# Designing a nanobody against a Methanosphaera DUF3850 protein

The target is a DUF3850 domain-containing protein from an unclassified Methanosphaera.

Target sequence: MKKNEEFWNASEGDFIEGELIEITDNIGKYSNRIYKIRTENKIFCIWESVELKELFENVERGDRIYLKYIGTTDCGEYYKKNYELKIL

Starting nanobody, numbered sequentially along the chain: QVQLQESGGGLVQPGGSLRLSCTASESLSSINKMGWYRQISGKERELVARIYSYDGDTDYSDSVKGRFTITRDNTKNTVYLQMNSLKRGDTAVYYCNARVVIDNTGVNIWGQGTQVTVSS

This is the structural model for those sequences.
Amino acid sequence: MKKNEEFWNASEGDFIEGELIEITDNIGKYSNRIYKIRTENKIFCIWESVELKELFENVERGDRIYLKYIGTTDCGEYYKKNYELKIL
Amino acid sequence: QVQLQESGGGLVQPGGSLRLSCTASESLSSINKMGWYRQISGKERELVARIYSYDGDTDYSDSVKGRFTITRDNTKNTVYLQMNSLKRGDTAVYYCNARVVIDNTGVNIWGQGTQVTVSS
């Protein structure tokens, strides 16, 4: 059975709403995890970032969530991506 | 608030079977997962079996795979643990657990526990 997975390519104001069905294991010090969120039609994959790690701290596999990409903040030498997360 | 009530524990001989039930005191429309944990005397509480609401995925500890089966009756807010081929090492207090959302916060709710004793 073919999985309908894709990486989430969000524009500002886009959101996804679905169930957190997988968090990949992090077995290396610098390895980022992938969050997999199932919506009605597809599974969105999202690379863990510093902000997402903080937002997902109290989220567990099986939770239904709302995740919105707010946009970026100019931090001088880099851009920080900002998100809003709610457990539904 | 929300409470979990376990039942079905008791004394059974090695090789016997028991079925545990866990019922929520209210309808839990936002239950994300339910499961059973156990505490063997002198040890930390450990996962036995867990079932996820999103599609019925299950997790079992290695020590119970092939012997225990978790099921959920979606219409009754009830989870069952069928325990077959019981061993003396299965003697423990068994706790029901549910993860629910209260005020946009995930909360883990525990039952009071039910004793299972496997002894000849």
């Amino acid at each position: 059975m073919k999985k309908n997975e894709e990486f989430w390519n969000a524009s500002e104001g886009d959101f996804i709403e679905g169930e957190l069905i997988e968090i990949t294991d992090n077995i290396g010090k610098y390895s980022n995890r992938i969050y997999k969120i199932r919506t009605e039609n597809k599974i969105f994959c999202i690379w863990e970032s510093v902000e997402l790690k903080e937002l997902f701290e109290n989220v567990e596999r099986g939770d239904r969530i709302y995740l919105k990409y707010i946009g970026t903040t100019d931090c001088g030498e880099y851009y920080k991506k900002n998100y809003e997360l709610k457990i539904l | 608030q929300v409470q979990l009530q376990e039942s079905g524990g008791g004394l059974v001989q090695p090789g016997g079977s028991l079925r545990l039930s866990c019922t929520a005191s209210e309808s839990l429309s936002s239950i994300n997962k339910m499961g059973w944990y156990r505490q063997i005397s002198g040890k930390e509480r450990e996962l036995v079996a867990r079932i996820y609401s999103y599609d019925g995925d299950t997790d079992y500890s290695d020590s119970v795979k092939g012997r225990f089966t978790i099921t959920r009756d979606n219409t009754k807010n009830t989870v069952y643990l069928q325990m077959n081929s019981l061993k003396r090492g299965d003697t423990a207090v068994y706790y029901c657990n549910a993860r629910v959302v209260i005020d946009n916060t995930g909360v883990n709710i525990w039952g009071q526990g039910t004793q299972v004793t496997v002894s000849s």

All structures and effects described here come from computation, and none has been measured in an experiment.

## The acidic patch around target E60 and D63

The first design makes the edit R99Y in the binder's CDR3, and predicted binding is far weaker. The starting arginine forms salt bridges with target E60 and D63, lies against E60 and hydrogen bonds to the backbone of target N58. The tyrosine version has no reliable pose, but losing a positive charge between acidic side chains is a plausible cause.

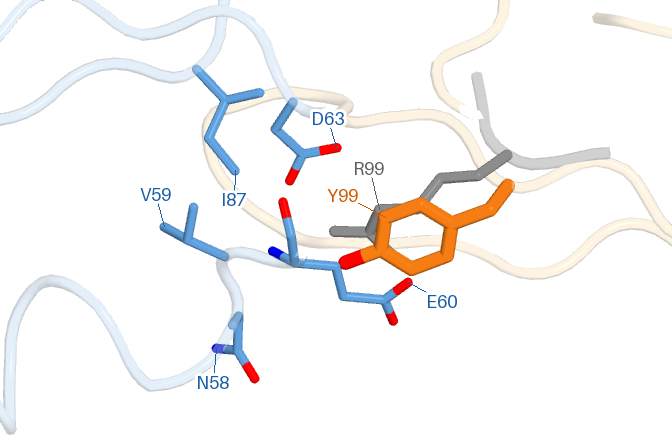
R99Y laid onto the earlier pose, with the old side chain gray, the new one orange and target N58, V59, E60, D63 and I87 blue. The close-ups each come from a single predicted structure, whose polar contacts are dashed; the text goes by what most predictions agree on, which may be fewer bonds.

R99L, at the same position, is also predicted to diminish binding sharply. Again the binder cannot be placed with confidence. Leucine offers hydrocarbon surface without charge or side-chain hydrogen bonds, which suggests that packing alone cannot replace the arginine.

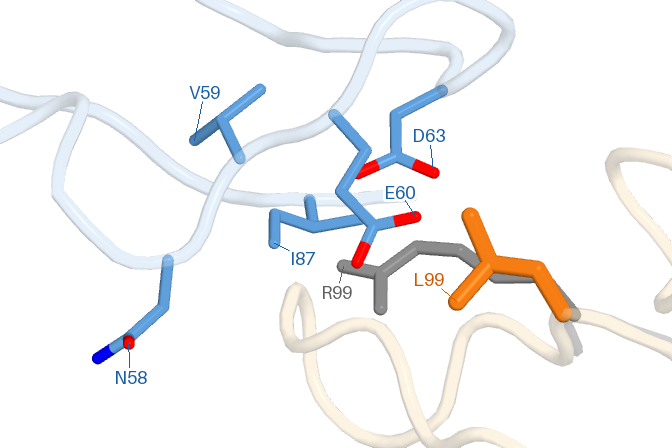
R99L laid onto the earlier pose, near target N58, V59, E60, D63 and I87.

With K33F in CDR1, predicted binding is about the same. The lysine has a salt bridge with target E60 and a hydrogen bond to the backbone of target R61, and phenylalanine keeps only the packing against E60. New contacts may compensate: binder R50 pairs with target E60, and binder N104 hydrogen bonds to the backbone of target I87. The edit is not kept.

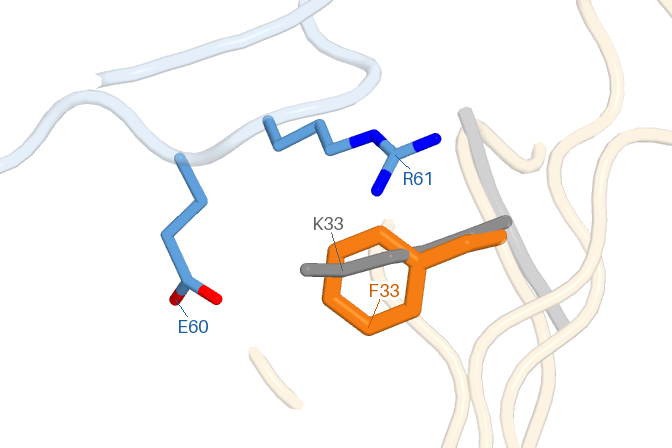
K33F beside target E60 and R61.

Next door, N32D is predicted to impair binding severely. The asparagine rests against target G62 and D63 and hydrogen bonds to D63. Aspartate has nearly the same shape, but it lacks the amide donor and would put a negative charge beside an acid. Repulsion is a reasonable inference, though there is no trustworthy pose to check it against.

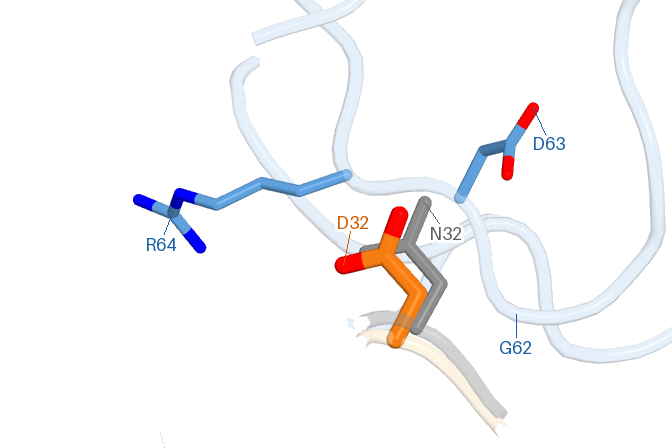
N32D with target G62, D63 and R64.

## CDR1 and the middle of CDR3

Combining K33H in CDR1 with N104Y in CDR3 is predicted to improve binding. Histidine replaces the lysine's contacts with a hydrogen bond to target E60. Where the asparagine only grazes target I87, the tyrosine lies against target K86 and L88, and its backbone hydrogen bonds to that of I87. Elsewhere, binder R99 gains packing against target D63, binder N32 loses contact with target G62, and binder Y54 loses its backbone hydrogen bond to target R38.

An aromatic ring suits the hydrocarbon parts of lysine and leucine, so it may explain the gain, but this design cannot separate the edits. Both are carried forward in the new running best.

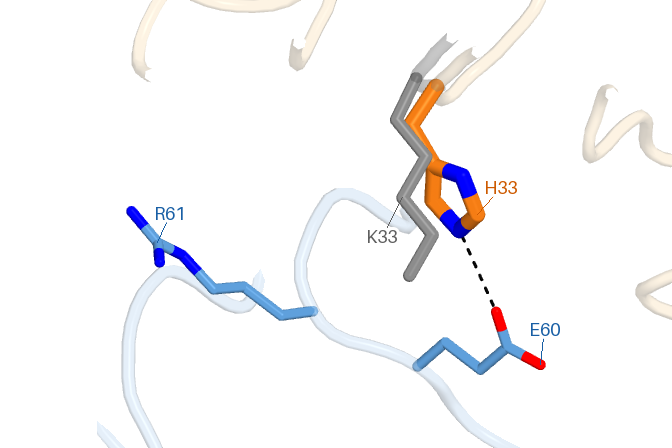
K33H with target E60 and R61.

## CDR2 and the surface around target R38 and R61

The CDR2 pair D55Y and D59S gives weaker predicted binding. In the running best, D55 has no lasting contact, and tyrosine there reaches target E19 and R38. Serine, however, gives up the salt bridge from D59 to target R61, and binder D57 loses its bridge to R61 too. Binder Y54 also shifts from target E19 and I21 toward R64. The added packing apparently does not repay the lost charge pairing, though either edit could contribute.

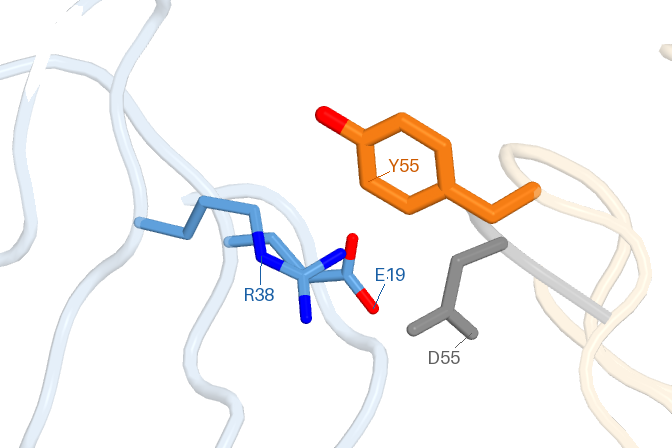
D55Y next to target E19 and R38.

## CDR1 and its surroundings

M34V leaves predicted binding essentially unchanged. Neither methionine nor valine makes steady contact with the target, and this position usually points into a nanobody's core. Binder R99 loses its packing against target D63 at no evident cost, and the running best stands.

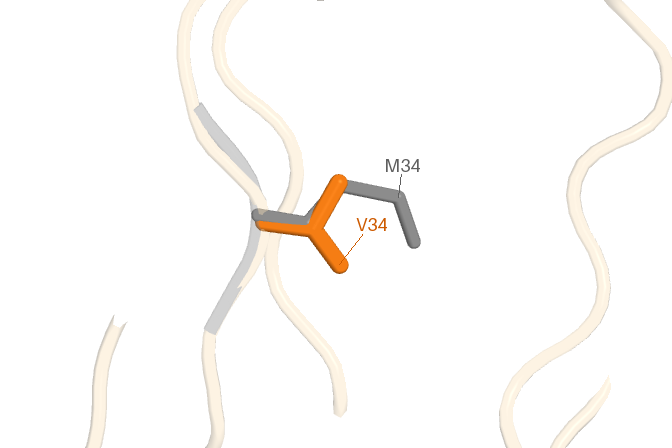
M34V, with no target residue close enough to be drawn.

N32Y is likewise predicted to make little difference and is not kept. The hydrogen bond to target D63 gives way to packing against target G62, D63 and R64 and a hydrogen bond to the backbone of target L88. Binder R99 again loses its packing against D63. Since a large neutral residue fits here, aspartate's problem looks more like charge than shape.

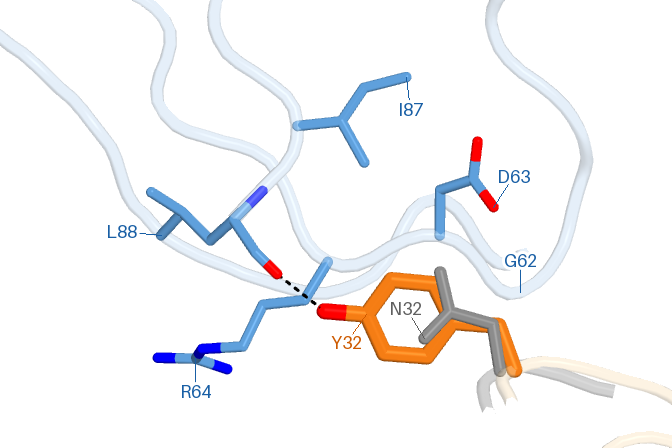
N32Y among target G62, D63, R64, I87 and L88.

## CDR3 and its neighbors, from target E60 to I87

R50L in CDR2 together with R99K in CDR3 is predicted to diminish binding greatly. In the running best, R50 only brushes target E60, while R99 engages target N58, E60 and D63. No dependable pose emerges for the variant. Lysine keeps the charge but lacks arginine's reach and its broad, flat array of hydrogen bond donors. That makes R99K the likelier cause, although R50L cannot be excluded.

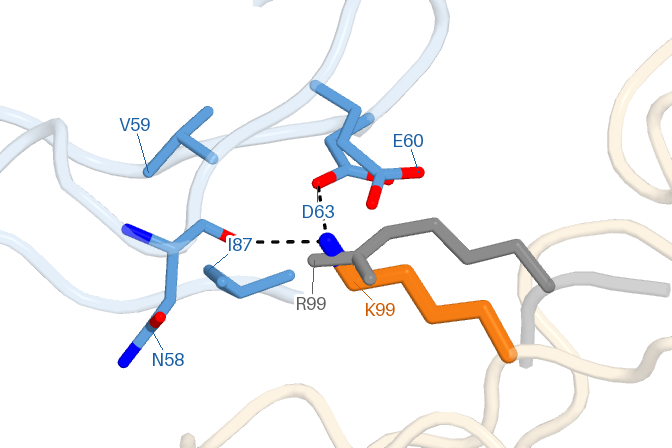
R99K with target N58, V59, E60, D63 and I87.

Predicted binding is weaker with G106A in CDR3. Alanine settles against target I87, which the glycine hardly reaches, but binder V101 loses contact with I87 and binder Y104 comes away from target K86 and L88. Glycine may provide the room or backbone flexibility that lets those neighbors sit well.

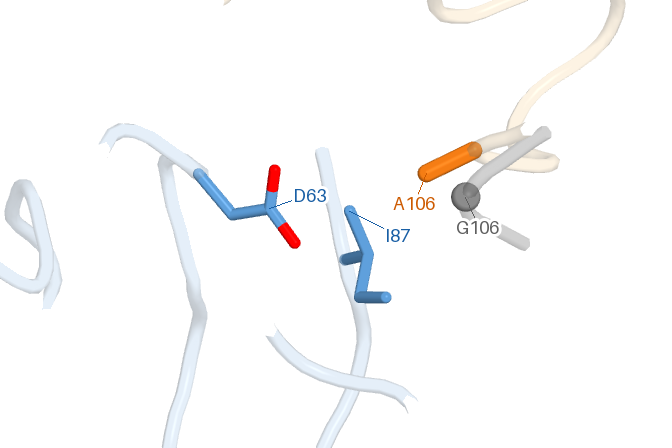
G106A near target D63 and I87.

## CDR2 and the flanking loops

Pairing M34V in CDR1 with S53N in CDR2 has no appreciable effect on predicted binding. Neither position holds a target contact before or after. As with M34V alone, binder R99 stops packing against target D63, and the running best stays as it is.

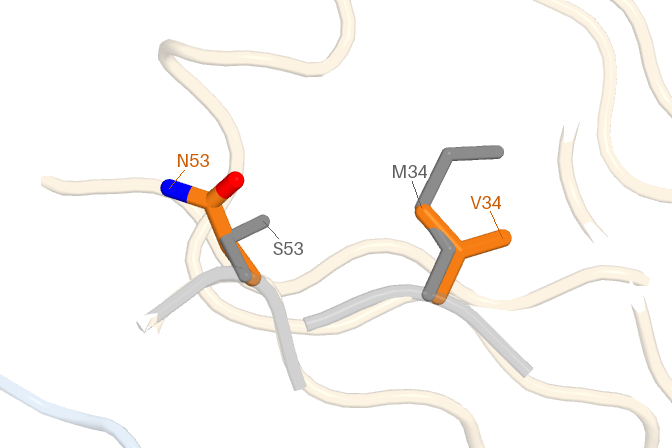
M34V and S53N, with no target residue near enough to be drawn.

The design with Y54F in CDR2 and V101I in CDR3 is predicted to impair binding. Without the hydroxyl, residue 54 loses its hydrogen bond to target R61 and its contact with target E19. It stays against target I21 and G62, now touches R61 and regains the backbone hydrogen bond to target R38, while binder Y52 leaves G62. Isoleucine contacts target I87 and L88 just as valine does. The missing hydroxyl may be responsible, but so may the extra bulk at position 101.

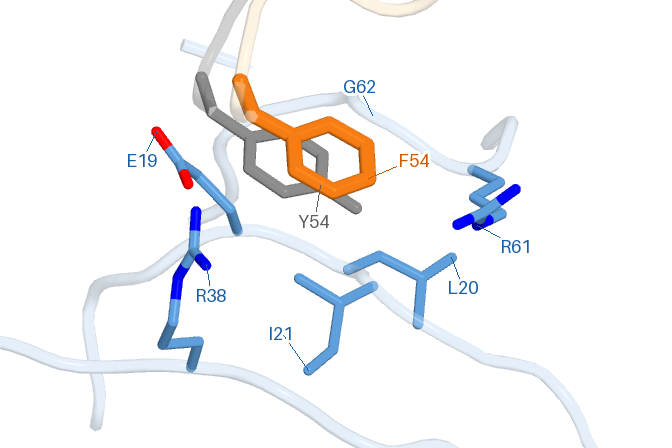
Y54F with target E19, L20, I21, R38, R61 and G62.

## The target's C-terminal residues

Y104V in CDR3 is predicted to diminish binding. Valine makes only glancing contact with target I87, losing both the packing against target K86 and L88 and the backbone hydrogen bond to I87. A small hydrophobic side chain seems insufficient here. Because binder H33 is unchanged, this also supports a role for the tyrosine in the earlier gain.

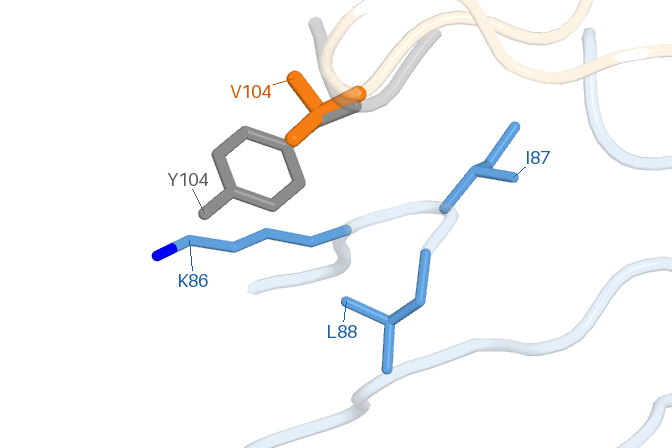
Y104V beside target K86, I87 and L88.

## The target stretch from N58 to D63

With H33Y in CDR1 and Y52Q in CDR2, predicted binding stays about level. Tyrosine at 33 keeps the hydrogen bond to target E60 and adds contact with target G62. Glutamine at 52 trades packing against target R61 and G62 for a hydrogen bond to the G62 backbone.

Around them, binder N32 moves its hydrogen bond from target D63 to the backbone of target L88, and binder Y54 leaves target E19 and I21. Binder R50 hydrogen bonds to the backbone of target R61, which also brings like charges close together. These gains and losses seem to cancel, and neither edit is kept.

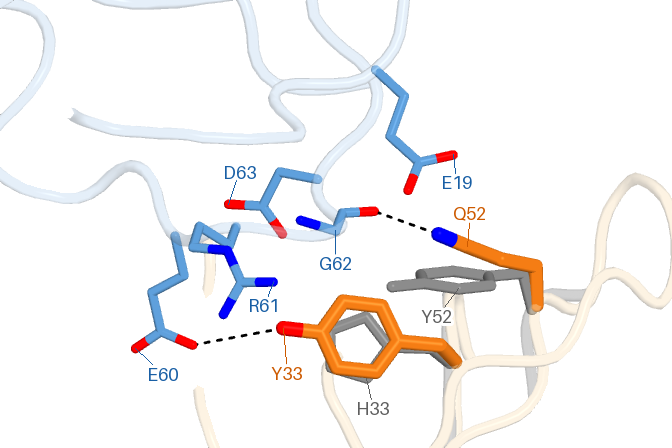
H33Y and Y52Q, with the old binder laid onto the new pose, near target E19, E60, R61, G62 and D63.

R99H plus V101I, both in CDR3, makes predicted binding much weaker. The pose is too uncertain to read, but histidine is short and mostly uncharged, so it is unlikely to reproduce arginine's salt bridges with target E60 and D63. V101I, facing target I87 and L88, may add to the loss. Still, every design that replaces R99 suffers a large predicted drop.

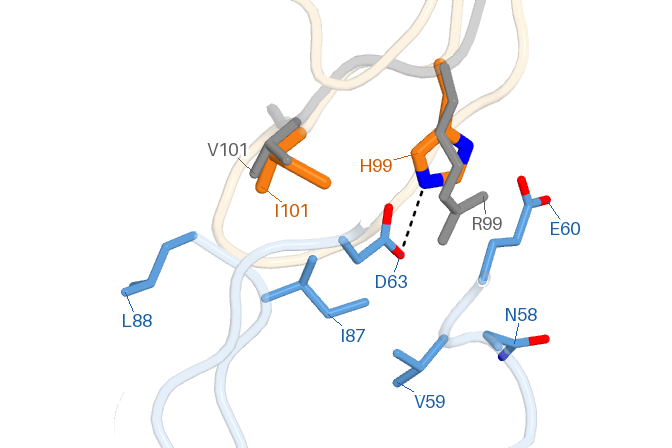
R99H and V101I with target N58, V59, E60, D63, I87 and L88.

Further along CDR3, N108K is predicted to impair binding. The asparagine hydrogen bonds to target E60, whereas lysine scarcely meets it and forms no salt bridge. An opposite charge probably helps only when the side chain's length and direction bring it to its partner.

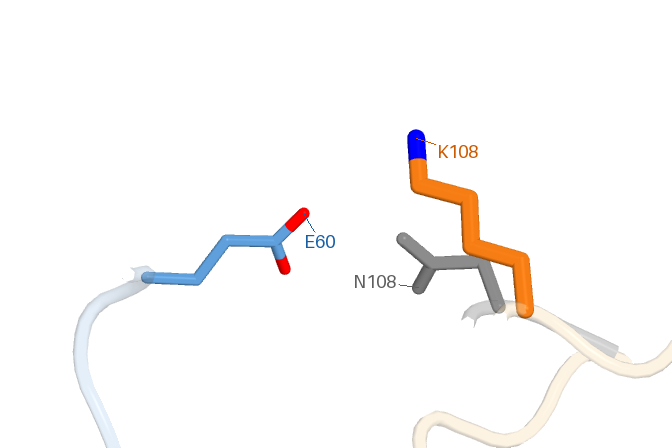
N108K near target E60.

## CDR3 against target I87 and L88

For V101W, predicted binding is far weaker. Valine sits against target I87 and L88, and the tryptophan version cannot be positioned reliably. The large indole may simply not fit in that space.

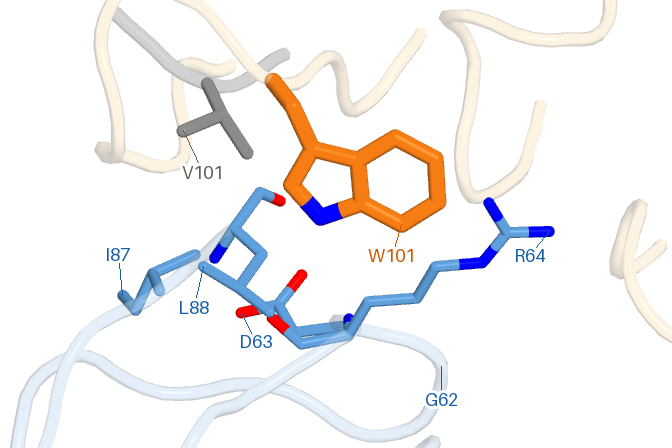
V101W with target G62, D63, R64, I87 and L88.

V101T is predicted to boost binding greatly, and this design becomes the running best. Threonine keeps the packing against target I87 and L88 and adds a hydrogen bond to the L88 backbone. Binder N32 also gains packing against target D63, and binder Y54 recovers its backbone hydrogen bond to target R38. Threonine has nearly valine's shape with a hydroxyl in place of a methyl, so it likely satisfies a polar backbone group without adding bulk.

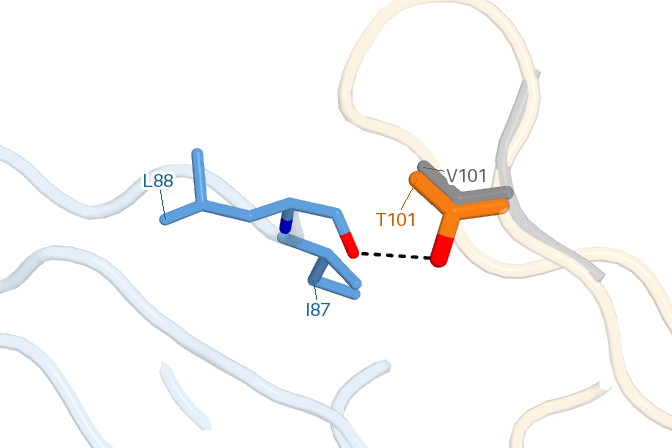
V101T against target I87 and L88.

## The whole interface

The best design overall carries K33H, V101T and N104Y. Its predicted binding is far stronger than that of the starting nanobody, and its interface is modelled with moderate confidence.

Final sequence: QVQLQESGGGLVQPGGSLRLSCTASESLSSINHMGWYRQISGKERELVARIYSYDGDTDYSDSVKGRFTITRDNTKNTVYLQMNSLKRGDTAVYYCNARVTIDYTGVNIWGQGTQVTVSS

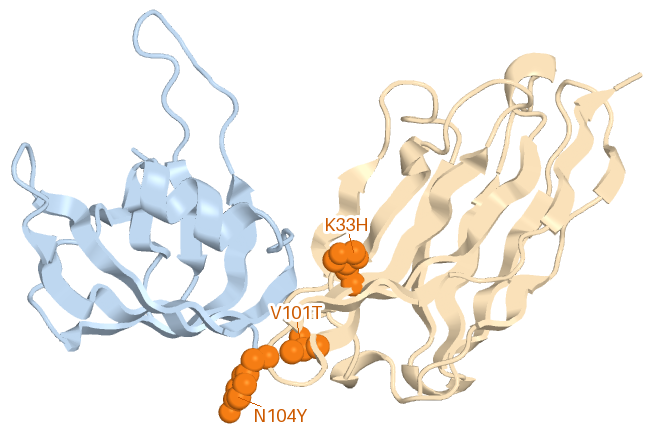
The final complex, with the target pale blue, the binder pale orange and the side chains changed by K33H, V101T and N104Y as orange spheres.

At the acidic patch, the predictions favor arginine at binder position 99, bridging target E60 and D63, with neutral hydrogen bonding partners around it in binder N32, H33 and N108. Positions 32 and 33 also tolerate larger aromatic residues. At the target's C-terminus, the predictions favor a compact hydroxyl-bearing side chain at binder 101, tyrosine at 104 and glycine at 106. In CDR2, they favor keeping Y54 across target E19, I21, R38 and G62, with binder D57 and D59 paired to target R61.

The changes they disfavor in the binder are replacing R99, placing an acid at 32, adding bulk at 101 or 106, shrinking Y104 and swapping N108 for lysine.